# Reading a Nanobody Against an Acidic, Helical Target

Target, a DUF3572 family protein from Phaeovulum: MRIGQDTAEDLAASATIWLAGDPEIAGGFLSATGLAPEDLAQVAGDRGFLLAVLDYLLQRDDWVLAFARDQGIDPALPMLARQVLAGRAGMNWT

Starting binder, a nanobody (VHH) of 114 residues: QVQLVESGGGLVQAGGSLRLSCAASGSIDDILAMGWYRQAPGKQRELVAAILDFDLIIYADSVKGRFTLSRDNAKNTVYLQMNSLKPEDTAVYYCNVRTYESYWGQGTQVTVSS

Here is the predicted structure of the unmutated complex.
Amino acid sequence: MRIGQDTAEDLAASATIWLAGDPEIAGGFLSATGLAPEDLAQVAGDRGFLLAVLDYLLQRDDWVLAFARDQGIDPALPMLARQVLAGRAGMNWT
Amino acid sequence: QVQLVESGGGLVQAGGSLRLSCAASGSIDDILAMGWYRQAPGKQRELVAAILDFDLIIYADSVKGRFTLSRDNAKNTVYLQMNSLKPEDTAVYYCNVRTYESYWGQGTQVTVSS
């Protein structure tokens, strides 16, 4: 399965919303990235932010499965989206 | 338990506008995010727009500049103003509310004709 840039960005945005629904996961993300909650409005939608969200989600297989189940999507999509957003890193896979 | 009431879909010509609304009720003190997703035939469900805590609004790239999400804080209602509609915006639009769990609306059809 392949996905385009727009689909990858939309999926990363969905992951942002999903992790915001669990305060422990959201808190871990903010701690890991050094972001304060008030900074989110300035960086949301930024490619670097969206990539960081996907990298964070992908640290845990149980999070990936829970996200995919919540969204009704193929659990392989988060990694594909991450590769598309990363560009050069995604090319290293092939 | 969260109950969702969606409205505002329909048929419109390309370049037209529609406004969707979604009102949440029930156990609403725990709402962390509200927004809209869409699914066209043969495609995966995708984000359209969502509002989170801290006044953060996230839009899908395909709708930025054309769609505006707003929230009536007093009524836990979100509105999606859809302007400059294109045939590729044709989909079933679903309201989503995030607490600890996700709640999904029944969906409303938006059809944009050429």
């Amino acid at each position: 399965m392949r996905i385009g840039q727009d689909t990858a960005e939309d999926l990363a945005a969905s992951a942002t919303i999903w992790l915001a629904g669990d305060p422990e996961i959201a808190g871990g993300f903010l701690s890991a990235t050094g972001l304060a909650p008030e900074d989110l409005a300035q960086v949301a939608g930024d490619r670097g932010f969206l990539l960081a969200v996907l990298d964070y989600l992908l640290q845990r297989d149980d999070w990936v499965l829970a996200f995919a189940r919540d969204q009704g999507i193929d659990p392989a999509l988060p990694m594909l989206a991450r590769q598309v957003l990363a560009g050069r890193a995604g090319m290293n896979w092939t | 338990q969260v109950q969702l009431v969606e409205s505002g879909g329909g048929l419109v010509q390309a370049g037209g506008s529609l406004r969707l609304s979604c009102a949440a009720s029930g156990s609403i003190d725990d709402i962390l995010a509200m927004g809209w997703y869409r699914q066209a035939p043969g495609k995966q469900r995708e984000l359209v727009a969502a509002i989170l805590d801290f006044d953060l609004i996230i839009y899908a790239d395909s709708v930025k500049g054309r769609f505006t999400l707003s929230r009536d804080n007093a009524k836990n209602t979100v509105y999606l103003q859809m302007n400059s509609l294109k045939p590729e915006d044709t989909a079933v639009y679903y309201c989503n509310v995030r607490t600890y769990e996700s709640y999904w609306g029944q969906g409303t059809q938006v059809t944009v004709s050429s």

Let's look at the site first. On the target, one helix offers Asp6, Glu9, Asp10, Ala13, Ile17 and Trp18, and runs up to Gly21. A second helix brings Pro37, Glu38, Ala41 and Ala44, and further along the chain come Asp70, Gln71 and Leu77. So the surface is greasy in the middle and acidic at its edges.

The starting binder lays CDR2 across the two helices, while Arg98 and Ser102 of CDR3 reach toward Trp18 and Asp70. Binder residues are numbered straight along the chain, not by an antibody scheme.

One caution holds throughout: the structures are computed models, and each effect on binding comes from a computed interface score, not from a laboratory. Each trial changes the running best, and only a variant predicted to beat it takes its place.

## The base of CDR2 and the tip of CDR3

Does binding survive Ala50Leu, at the start of CDR2, intact? No, it is predicted to weaken. In the running best, the small Ala50 rests against the target's Ile17. The model settles on no reliable placement for Leu50, so its contacts can't be read. Perhaps the larger side chain is crowded here. The starting design stays the running best.

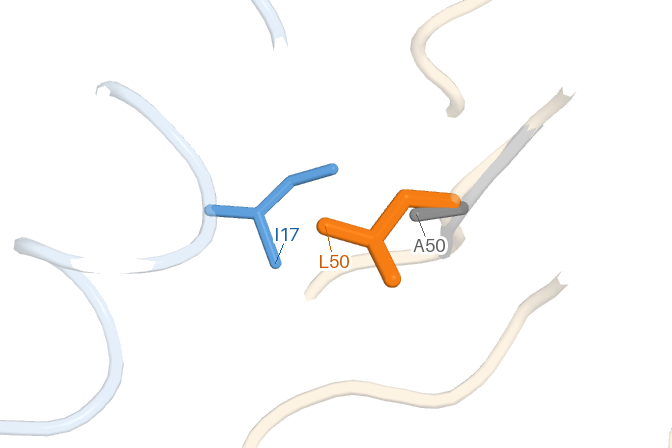
Ala50Leu laid onto the earlier design's pose, with the old side chain in gray, the new one in orange and the target's Ile17 in blue. Each close-up shows one of several predicted models, with close polar atoms joined by dashes; only those that persist from model to model count as bonds in the text.

Now sort Tyr100Lys, in CDR3, into one of three bins: stronger binder, weaker binder, or no change. Stronger binder, by prediction, and plainly so. Yet the contacts hardly move: Tyr100 only grazes the target's Gly21, and so does Lys100. What differs is charge, and a positive side chain plausibly suits a target with this much acid on its surface. Lys100 is carried forward.

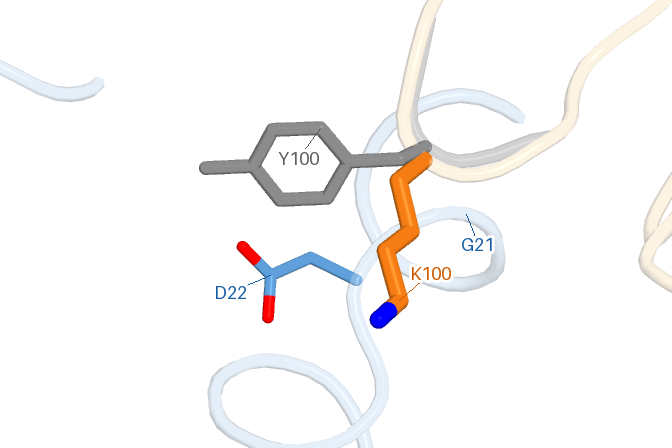
Tyr100Lys, shown with the target's Gly21 and Asp22.

Back to position 50. Could you tell me whether Ala50Ile improves the affinity of this binder for the target? No, affinity is predicted to drop, and by a wide margin. Ala50 again sits on the target's Ile17, and Ile50 finds no dependable pose. Like Leu, Ile is much bigger than Ala, so a shortage of room remains a fair inference. The running best keeps Ala50.

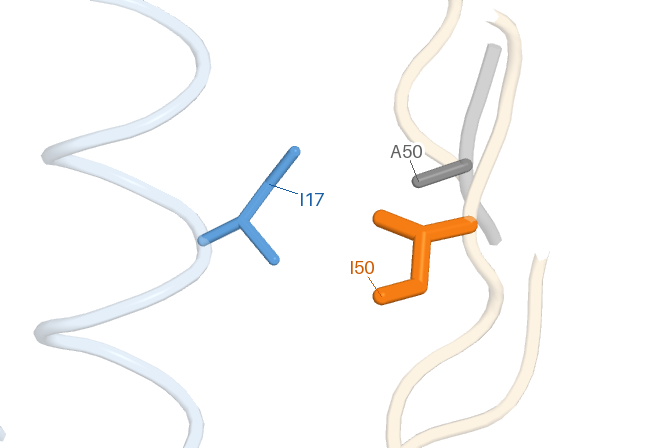
Ala50Ile, shown with the target's Ile17.

How does Arg98Gln, in CDR3, change affinity for the target? It probably lowers it, and severely. Arg98 does two jobs: its side chain hydrogen-bonds to the backbone of the target's Trp18, and it packs against Trp18 and Gly21. Gln98 can't be placed with confidence. Gln is still polar, but it is shorter and has no positive charge, which may be what this acidic neighborhood misses. Arg98 stays.

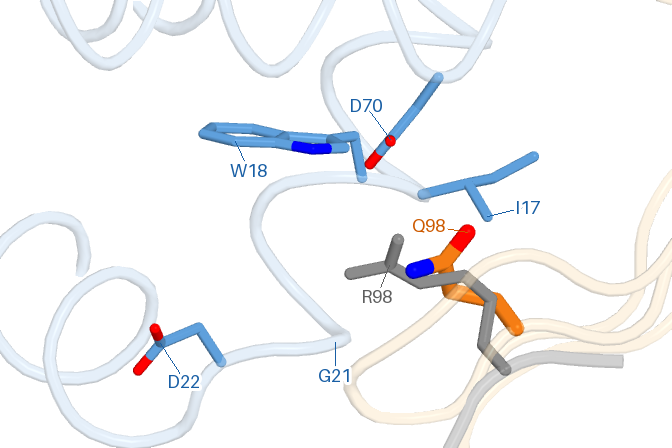
Arg98Gln, shown with the target's Ile17, Trp18, Gly21, Asp22 and Asp70.

## CDR2 over the second helix, and CDR1

Two substitutions arrive together next: Leu56Ile in CDR2 and Ser102Arg in CDR3. Assuming the double variant were built, would it beat the running best at binding the target? Probably not; it is predicted to fall far short. Leu56 had packed on the target's Ala41, and Ser102 had hydrogen-bonded to Asp70. Neither replacement has a trustworthy pose. Arg102 is much bulkier than Ser, which might disturb the loop, but this pair can't tell us which change does the harm. Both are dropped.

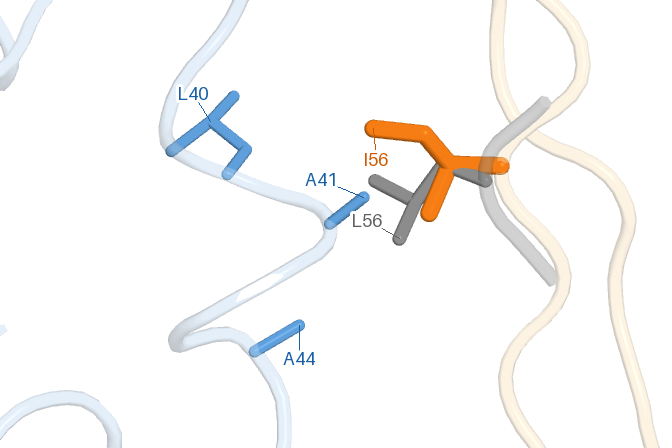
Leu56Ile laid onto the earlier design's pose, shown with the target's Leu40, Ala41 and Ala44.

Evaluate Ile58Val, near the end of CDR2: better binder, worse binder, or equivalent? Worse binder, the prediction says. Ile58 makes only light contact with the target's Ala13, Thr16 and Ile17. Val58 is slightly smaller and just as greasy, but the model gives it no firm position, so the contacts leave this result unexplained. Ile58 is kept.

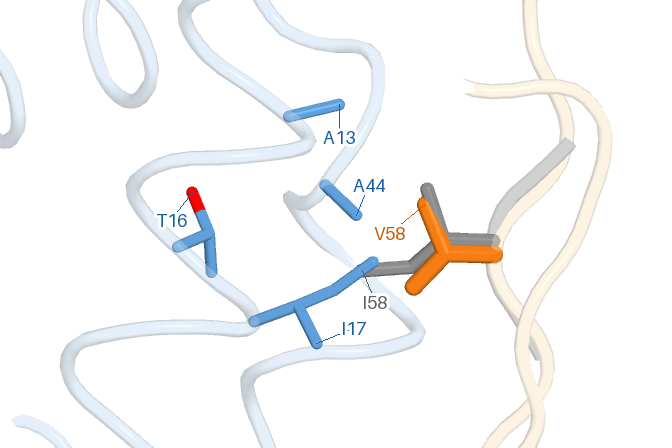
Ile58Val, shown with the target's Ala13, Thr16, Ile17 and Ala44.

And CDR1? Does binding survive Leu32Val intact? Yes, and it is predicted to improve by a large step. Leu32 packs on the target's Gly21; Val32 packs on both Ala20 and Gly21. Elsewhere in the binder, Leu56 picks up the target's Ala44, and Asp61 packs on Asp6. The likeliest reading is that a smaller greasy side chain fits better against these small target residues. Val32 joins Lys100 in the running best.

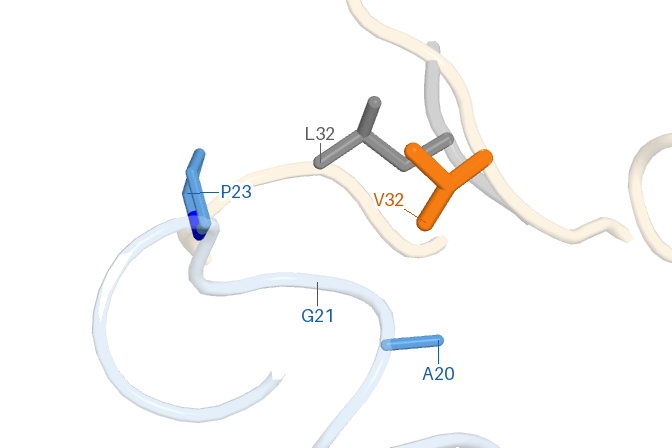
Leu32Val, shown with the target's Ala20, Gly21 and Pro23.

Take two CDR2 substitutions at once, Leu56Val and Ile58Val. Would you call the result a stronger binder, a weaker binder, or no change? Stronger binder, again by prediction. Val56 keeps the target's Ala41 but gives up Ala44, which Val58 now covers in place of its light touches on Ala13 and Ile17. Phe54 also gains Glu38, while Ala50 loses Ile17. Two compact side chains may share this alanine-rich helix well, though the gain belongs to the pair and can't be divided. Both are carried forward.

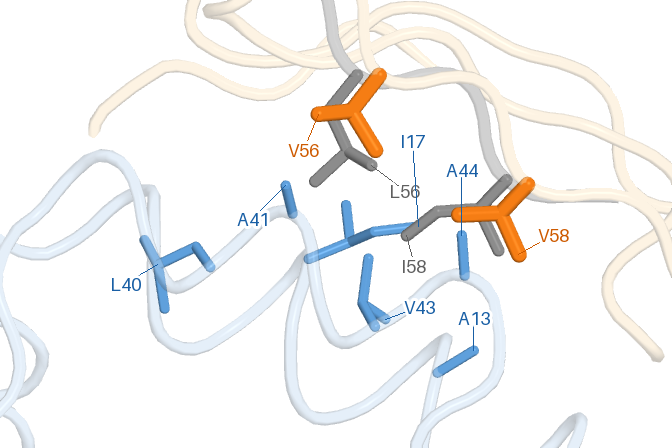
Leu56Val and Ile58Val, shown with the target's Ala13, Ile17, Leu40, Ala41, Val43 and Ala44.

## The polar end of CDR3 and the rim of CDR2

Does the pair Arg98Lys and Ser102Asn, both in CDR3, improve the affinity of this binder for the target? No, affinity is predicted to drop sharply. That may surprise you, because Lys98 still packs on the target's Ile17, Trp18 and Gly21, and even forms a salt bridge with Asp70. But the hydrogen bond from side chain 98 to the backbone of Trp18 is gone. Asn102 packs on Asp70 where Ser102 hydrogen-bonded to it, and Trp104 loses its own hydrogen bond to Asp70. Keeping the positive charge is evidently not enough here, though the two changes can't be told apart. The running best is unchanged.

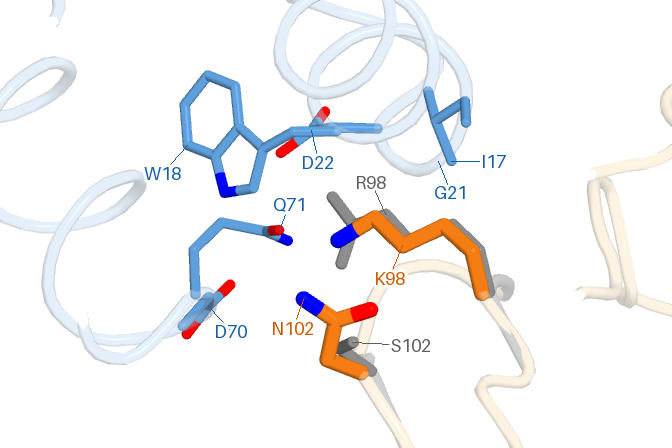
Arg98Lys and Ser102Asn, shown with the target's Ile17, Trp18, Gly21, Asp22, Asp70 and Gln71.

How does Tyr59Phe, at the edge of CDR2, change affinity for the target? It probably leaves it unchanged. Tyr59 merely brushes the target's Asp10, and Phe59 does the same. The two side chains differ by one hydroxyl, which seems to contribute little here. With no predicted gain, Tyr59 stays.

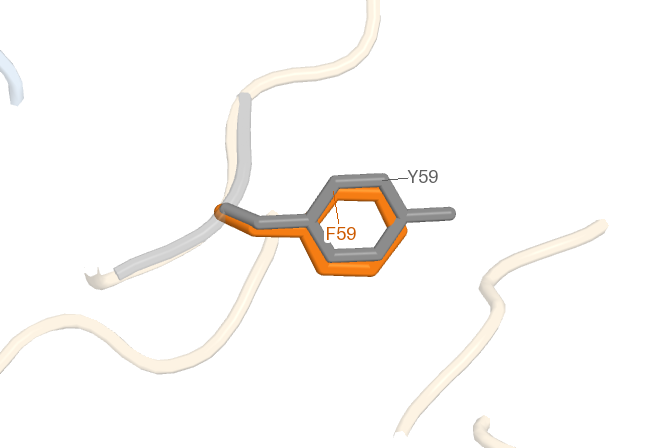
Tyr59Phe, where no target residue lies close enough to be drawn.

Assuming the Phe54Asn variant, also in CDR2, were built, would it beat the running best at binding the target? Probably not; the two are predicted to be about even. Phe54 packs on the target's Pro37 and Glu38, whereas Asn54 only skims Ala41. Leu52 lets go of Ile17 as well, while Val32 packs more firmly on Ala20 and Gly21. Those gains may offset the losses. Phe54 remains.

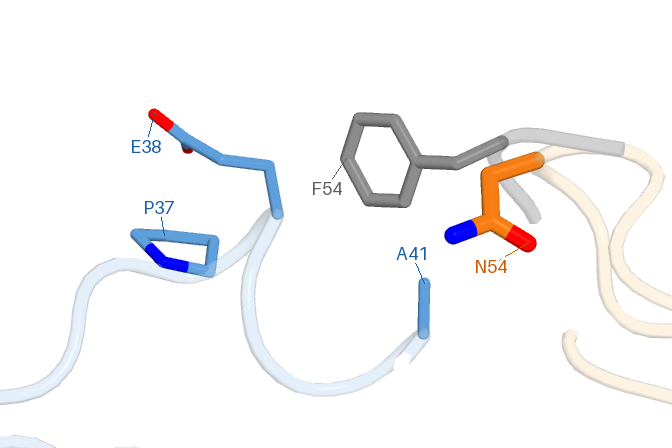
Phe54Asn, shown with the target's Pro37, Glu38 and Ala41.

Evaluate Phe54Leu at the same position: better binder, worse binder, or equivalent? Equivalent, as far as the prediction can tell. Leu54 holds on to the target's Glu38 but not Pro37. Leu47 and Leu52 both lose Ile17, and Val32 gains Ala20. An aromatic ring, then, doesn't appear to be required at this spot. Phe54 stays in the running best.

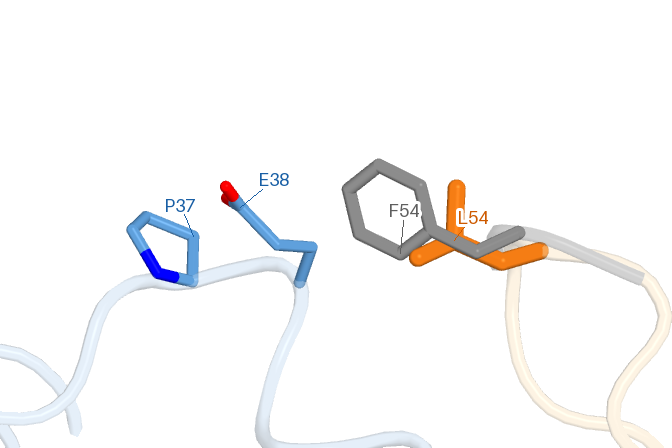
Phe54Leu, shown with the target's Pro37 and Glu38.

## Arg98 again, and its neighbor in CDR1

Does binding survive Arg98Ser intact? No, it is predicted to weaken drastically. Arg98 now packs on the target's Ile17, Trp18 and Gly21 and keeps its side-chain hydrogen bond to the backbone of Trp18. Ser98 has no pose worth reading. It is small and uncharged, so it probably can't replace either the reach or the charge of Arg. Arg98 is kept.

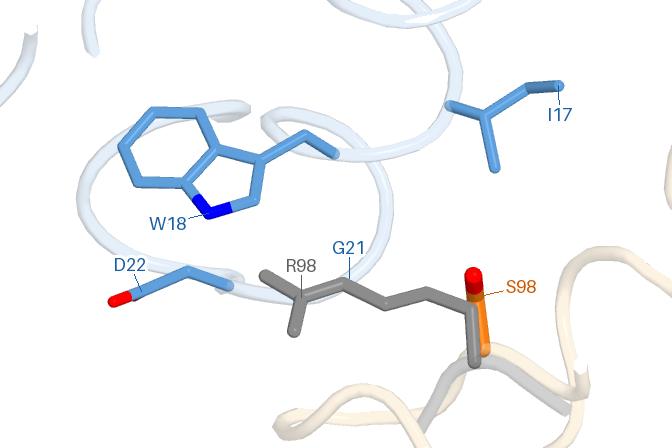
Arg98Ser, shown with the target's Ile17, Trp18, Gly21 and Asp22.

Which bin for Val32Tyr, in CDR1: stronger binder, weaker binder, or no change? Weaker binder, and by a large predicted margin. Tyr32 does pack on the target's Gly21, where Val32 only lightly touched Ala20 and Gly21. The cost shows up next door: Arg98 trades its hydrogen bond to the backbone of Trp18 for a salt bridge with Asp70 and loses its packing on Gly21, and Trp104 comes off Gln71. The bulk of Tyr probably pushes its neighbors out of place. Val32 stays.

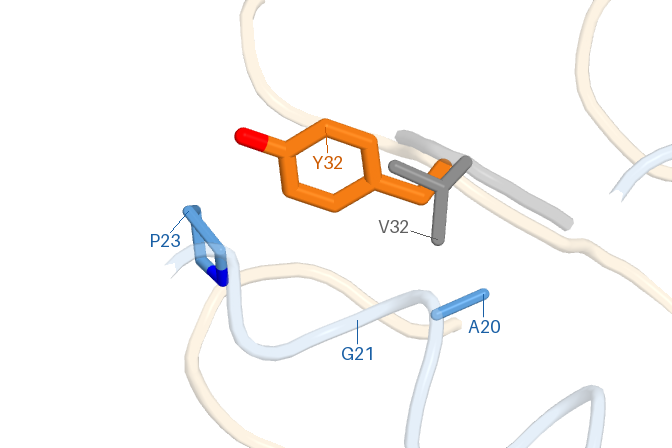
Val32Tyr, shown with the target's Ala20, Gly21 and Pro23.

What if position 98 gets a large aromatic instead: does Arg98Tyr improve the affinity of this binder for the target? No, affinity is predicted to fall steeply. Tyr has size and some polarity but no positive charge, and the model can't place it reliably. The same Arg98 contacts with Ile17, Trp18 and Gly21 are at stake, so bulk alone seems a poor substitute. The running best holds on to Arg98.

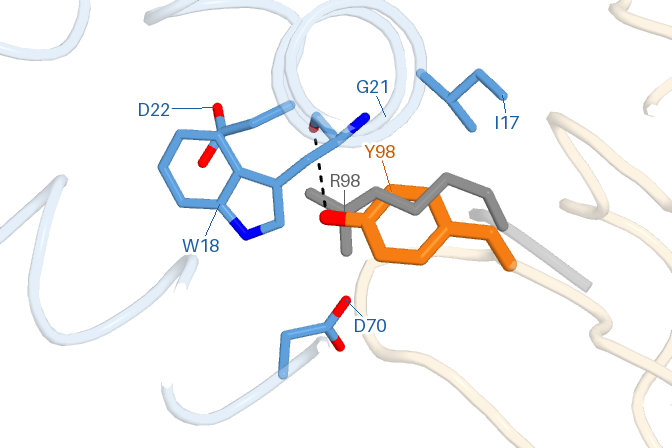
Arg98Tyr, shown with the target's Ile17, Trp18, Gly21, Asp22 and Asp70.

## CDR2 revisited, and the stem of CDR3

How do Val56Leu and Val58Leu, made together in CDR2, change affinity for the target? They probably lower it. Locally the contacts look richer: Leu56 packs on the target's Ala41 and Ala44, Leu58 on Ile17, and Ala50 regains Ile17. But Phe54 loses Glu38, and Trp104 loses both its hydrogen bond to Asp70 and its packing there. Perhaps the larger pair shifts the binder slightly; which Leu matters more is unknown. Both Val residues stay.

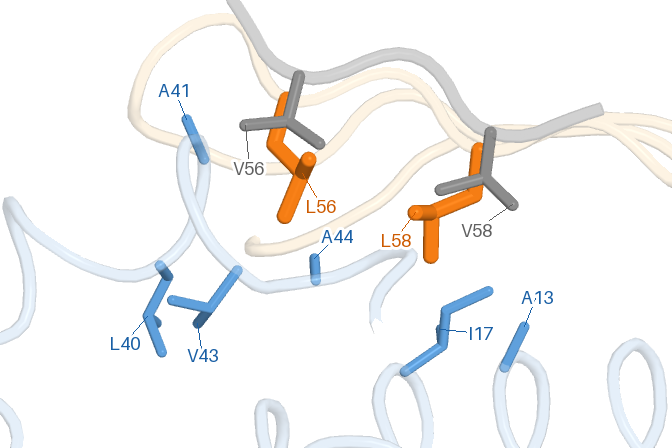
Val56Leu and Val58Leu, shown with the target's Ala13, Ile17, Leu40, Ala41, Val43 and Ala44.

Assuming the Val56Pro variant were built, would it beat the running best at binding the target? Probably not; it is expected to fall short. Pro56 still packs on the target's Ala41, just as Val56 does, and the one listed loss is Phe54 on Glu38. Asn54 gave up that same contact at no predicted cost, so the contacts don't really account for the drop. Val56 is retained.

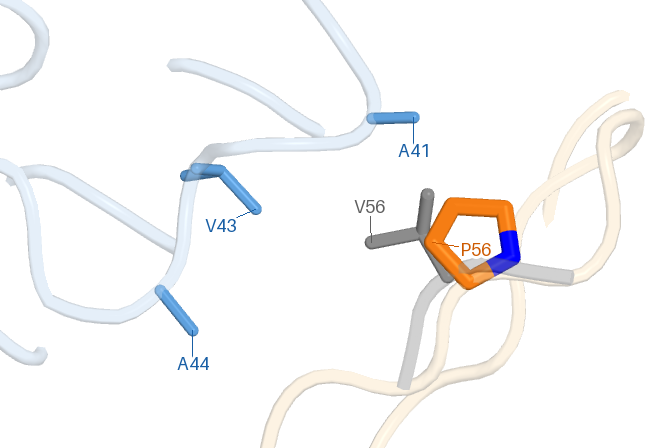
Val56Pro, shown with the target's Ala41, Val43 and Ala44.

Evaluate Leu52Thr, in the middle of CDR2: better binder, worse binder, or equivalent? Worse binder, by prediction. Leu52 packs on the target's Ile17, while Thr52 holds no lasting contact, and Leu47 loses Ile17 too. Val32 gains Ala20 and Phe54 gains Ala41, apparently without making up for it. Thr is smaller and more polar than Leu, a plausible handicap beside a greasy Ile. Leu52 stays.

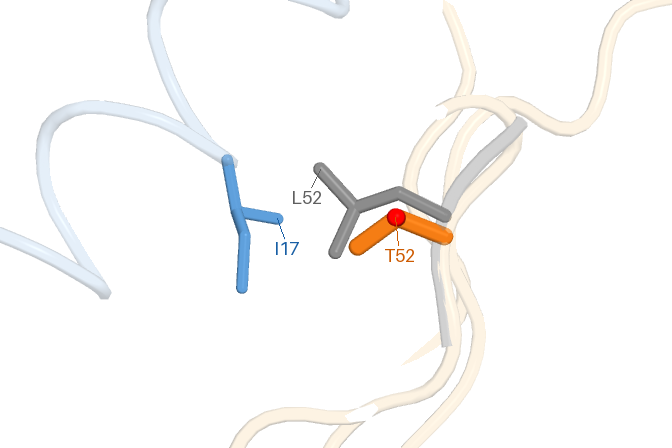
Leu52Thr, shown with the target's Ile17.

Does binding survive Thr99Val, in CDR3, intact? No, it is predicted to weaken greatly. Thr99 barely meets the target's Gly21, and neither does Val99 do more. Val32 even gains Ala20 and Gly21, and Tyr37 gains Gln71, but Trp104 loses its hydrogen bond to Asp70. Val is close to Thr in size but lacks the hydroxyl, which may matter within the binder itself; the contacts alone don't explain so large a fall. Thr99 is kept.

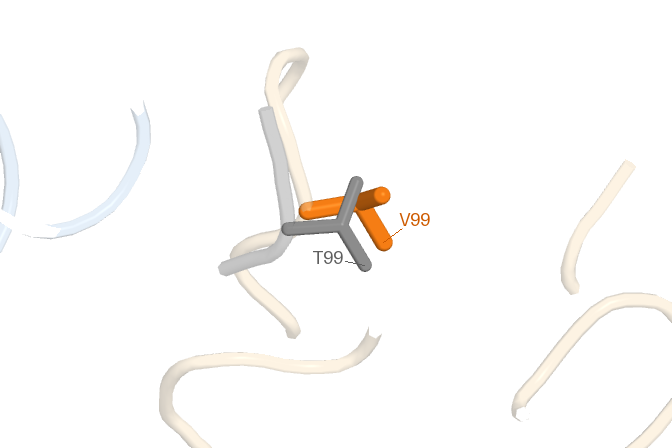
Thr99Val, where no target residue lies close enough to be drawn.

## What this target wants from a binder

The overall best design is therefore the one carrying Leu32Val, Leu56Val, Ile58Val and Tyr100Lys, predicted to bind far better than the starting design: QVQLVESGGGLVQAGGSLRLSCAASGSIDDIVAMGWYRQAPGKQRELVAAILDFDVIVYADSVKGRFTLSRDNAKNTVYLQMNSLKPEDTAVYYCNVRTKESYWGQGTQVTVSS

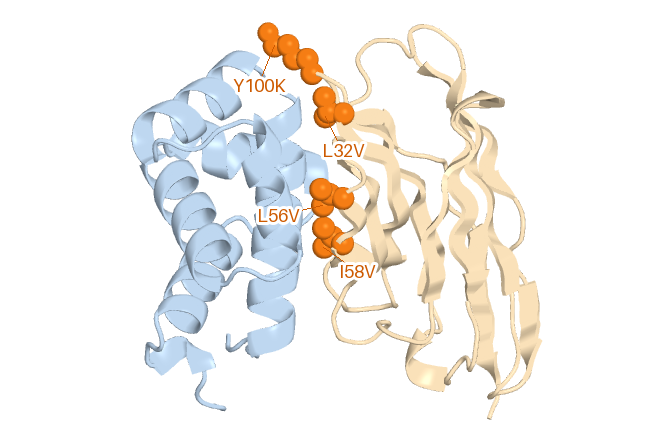
The whole final complex, with the target in pale blue, the binder in pale orange and the side chains that differ from the start as orange spheres.

So what do the predictions favor? Above all, Arg at position 98, where the side chain packs on the target's Ile17, Trp18 and Gly21 and hydrogen-bonds to the backbone of Trp18. Gln, Ser and Tyr are all predicted to be far worse. Lys is too, though it was tried only alongside Ser102Asn. Ser102 hydrogen-bonds to Asp70 and looks worth keeping, but it was changed only in pairs, so its own weight is uncertain. Trp104, which also meets Asp70 and Gln71, was never replaced.

Against the greasy middle, the predictions favor side chains of the right size over the largest ones. Position 32 prefers Val to Leu or Tyr, and position 50 prefers Ala to Leu or Ile. Leu52 beats Thr beside the target's Ile17. Over Ala41 and Ala44, Val at both 56 and 58 beats the original Leu and Ile, and also beats Leu at both. That is a lesson about the pair: Ile58Val alone, tried in an earlier background, is predicted to hurt. Pro at 56 is also disfavored.

Near the target's acidic edge, Lys100 is favored over Tyr, and Thr99 over Val, even though neither position touches the target much. Positions 54 and 59 are more forgiving: Asn or Leu at 54, and Phe at 59, are predicted to change little.

What to avoid, then, is extra bulk at 32 or 50, and the loss of Arg98. And a longer list of contacts doesn't guarantee a better prediction: several variants gained contacts near the substitution and still fell behind, often as Arg98 or Trp104 lost theirs.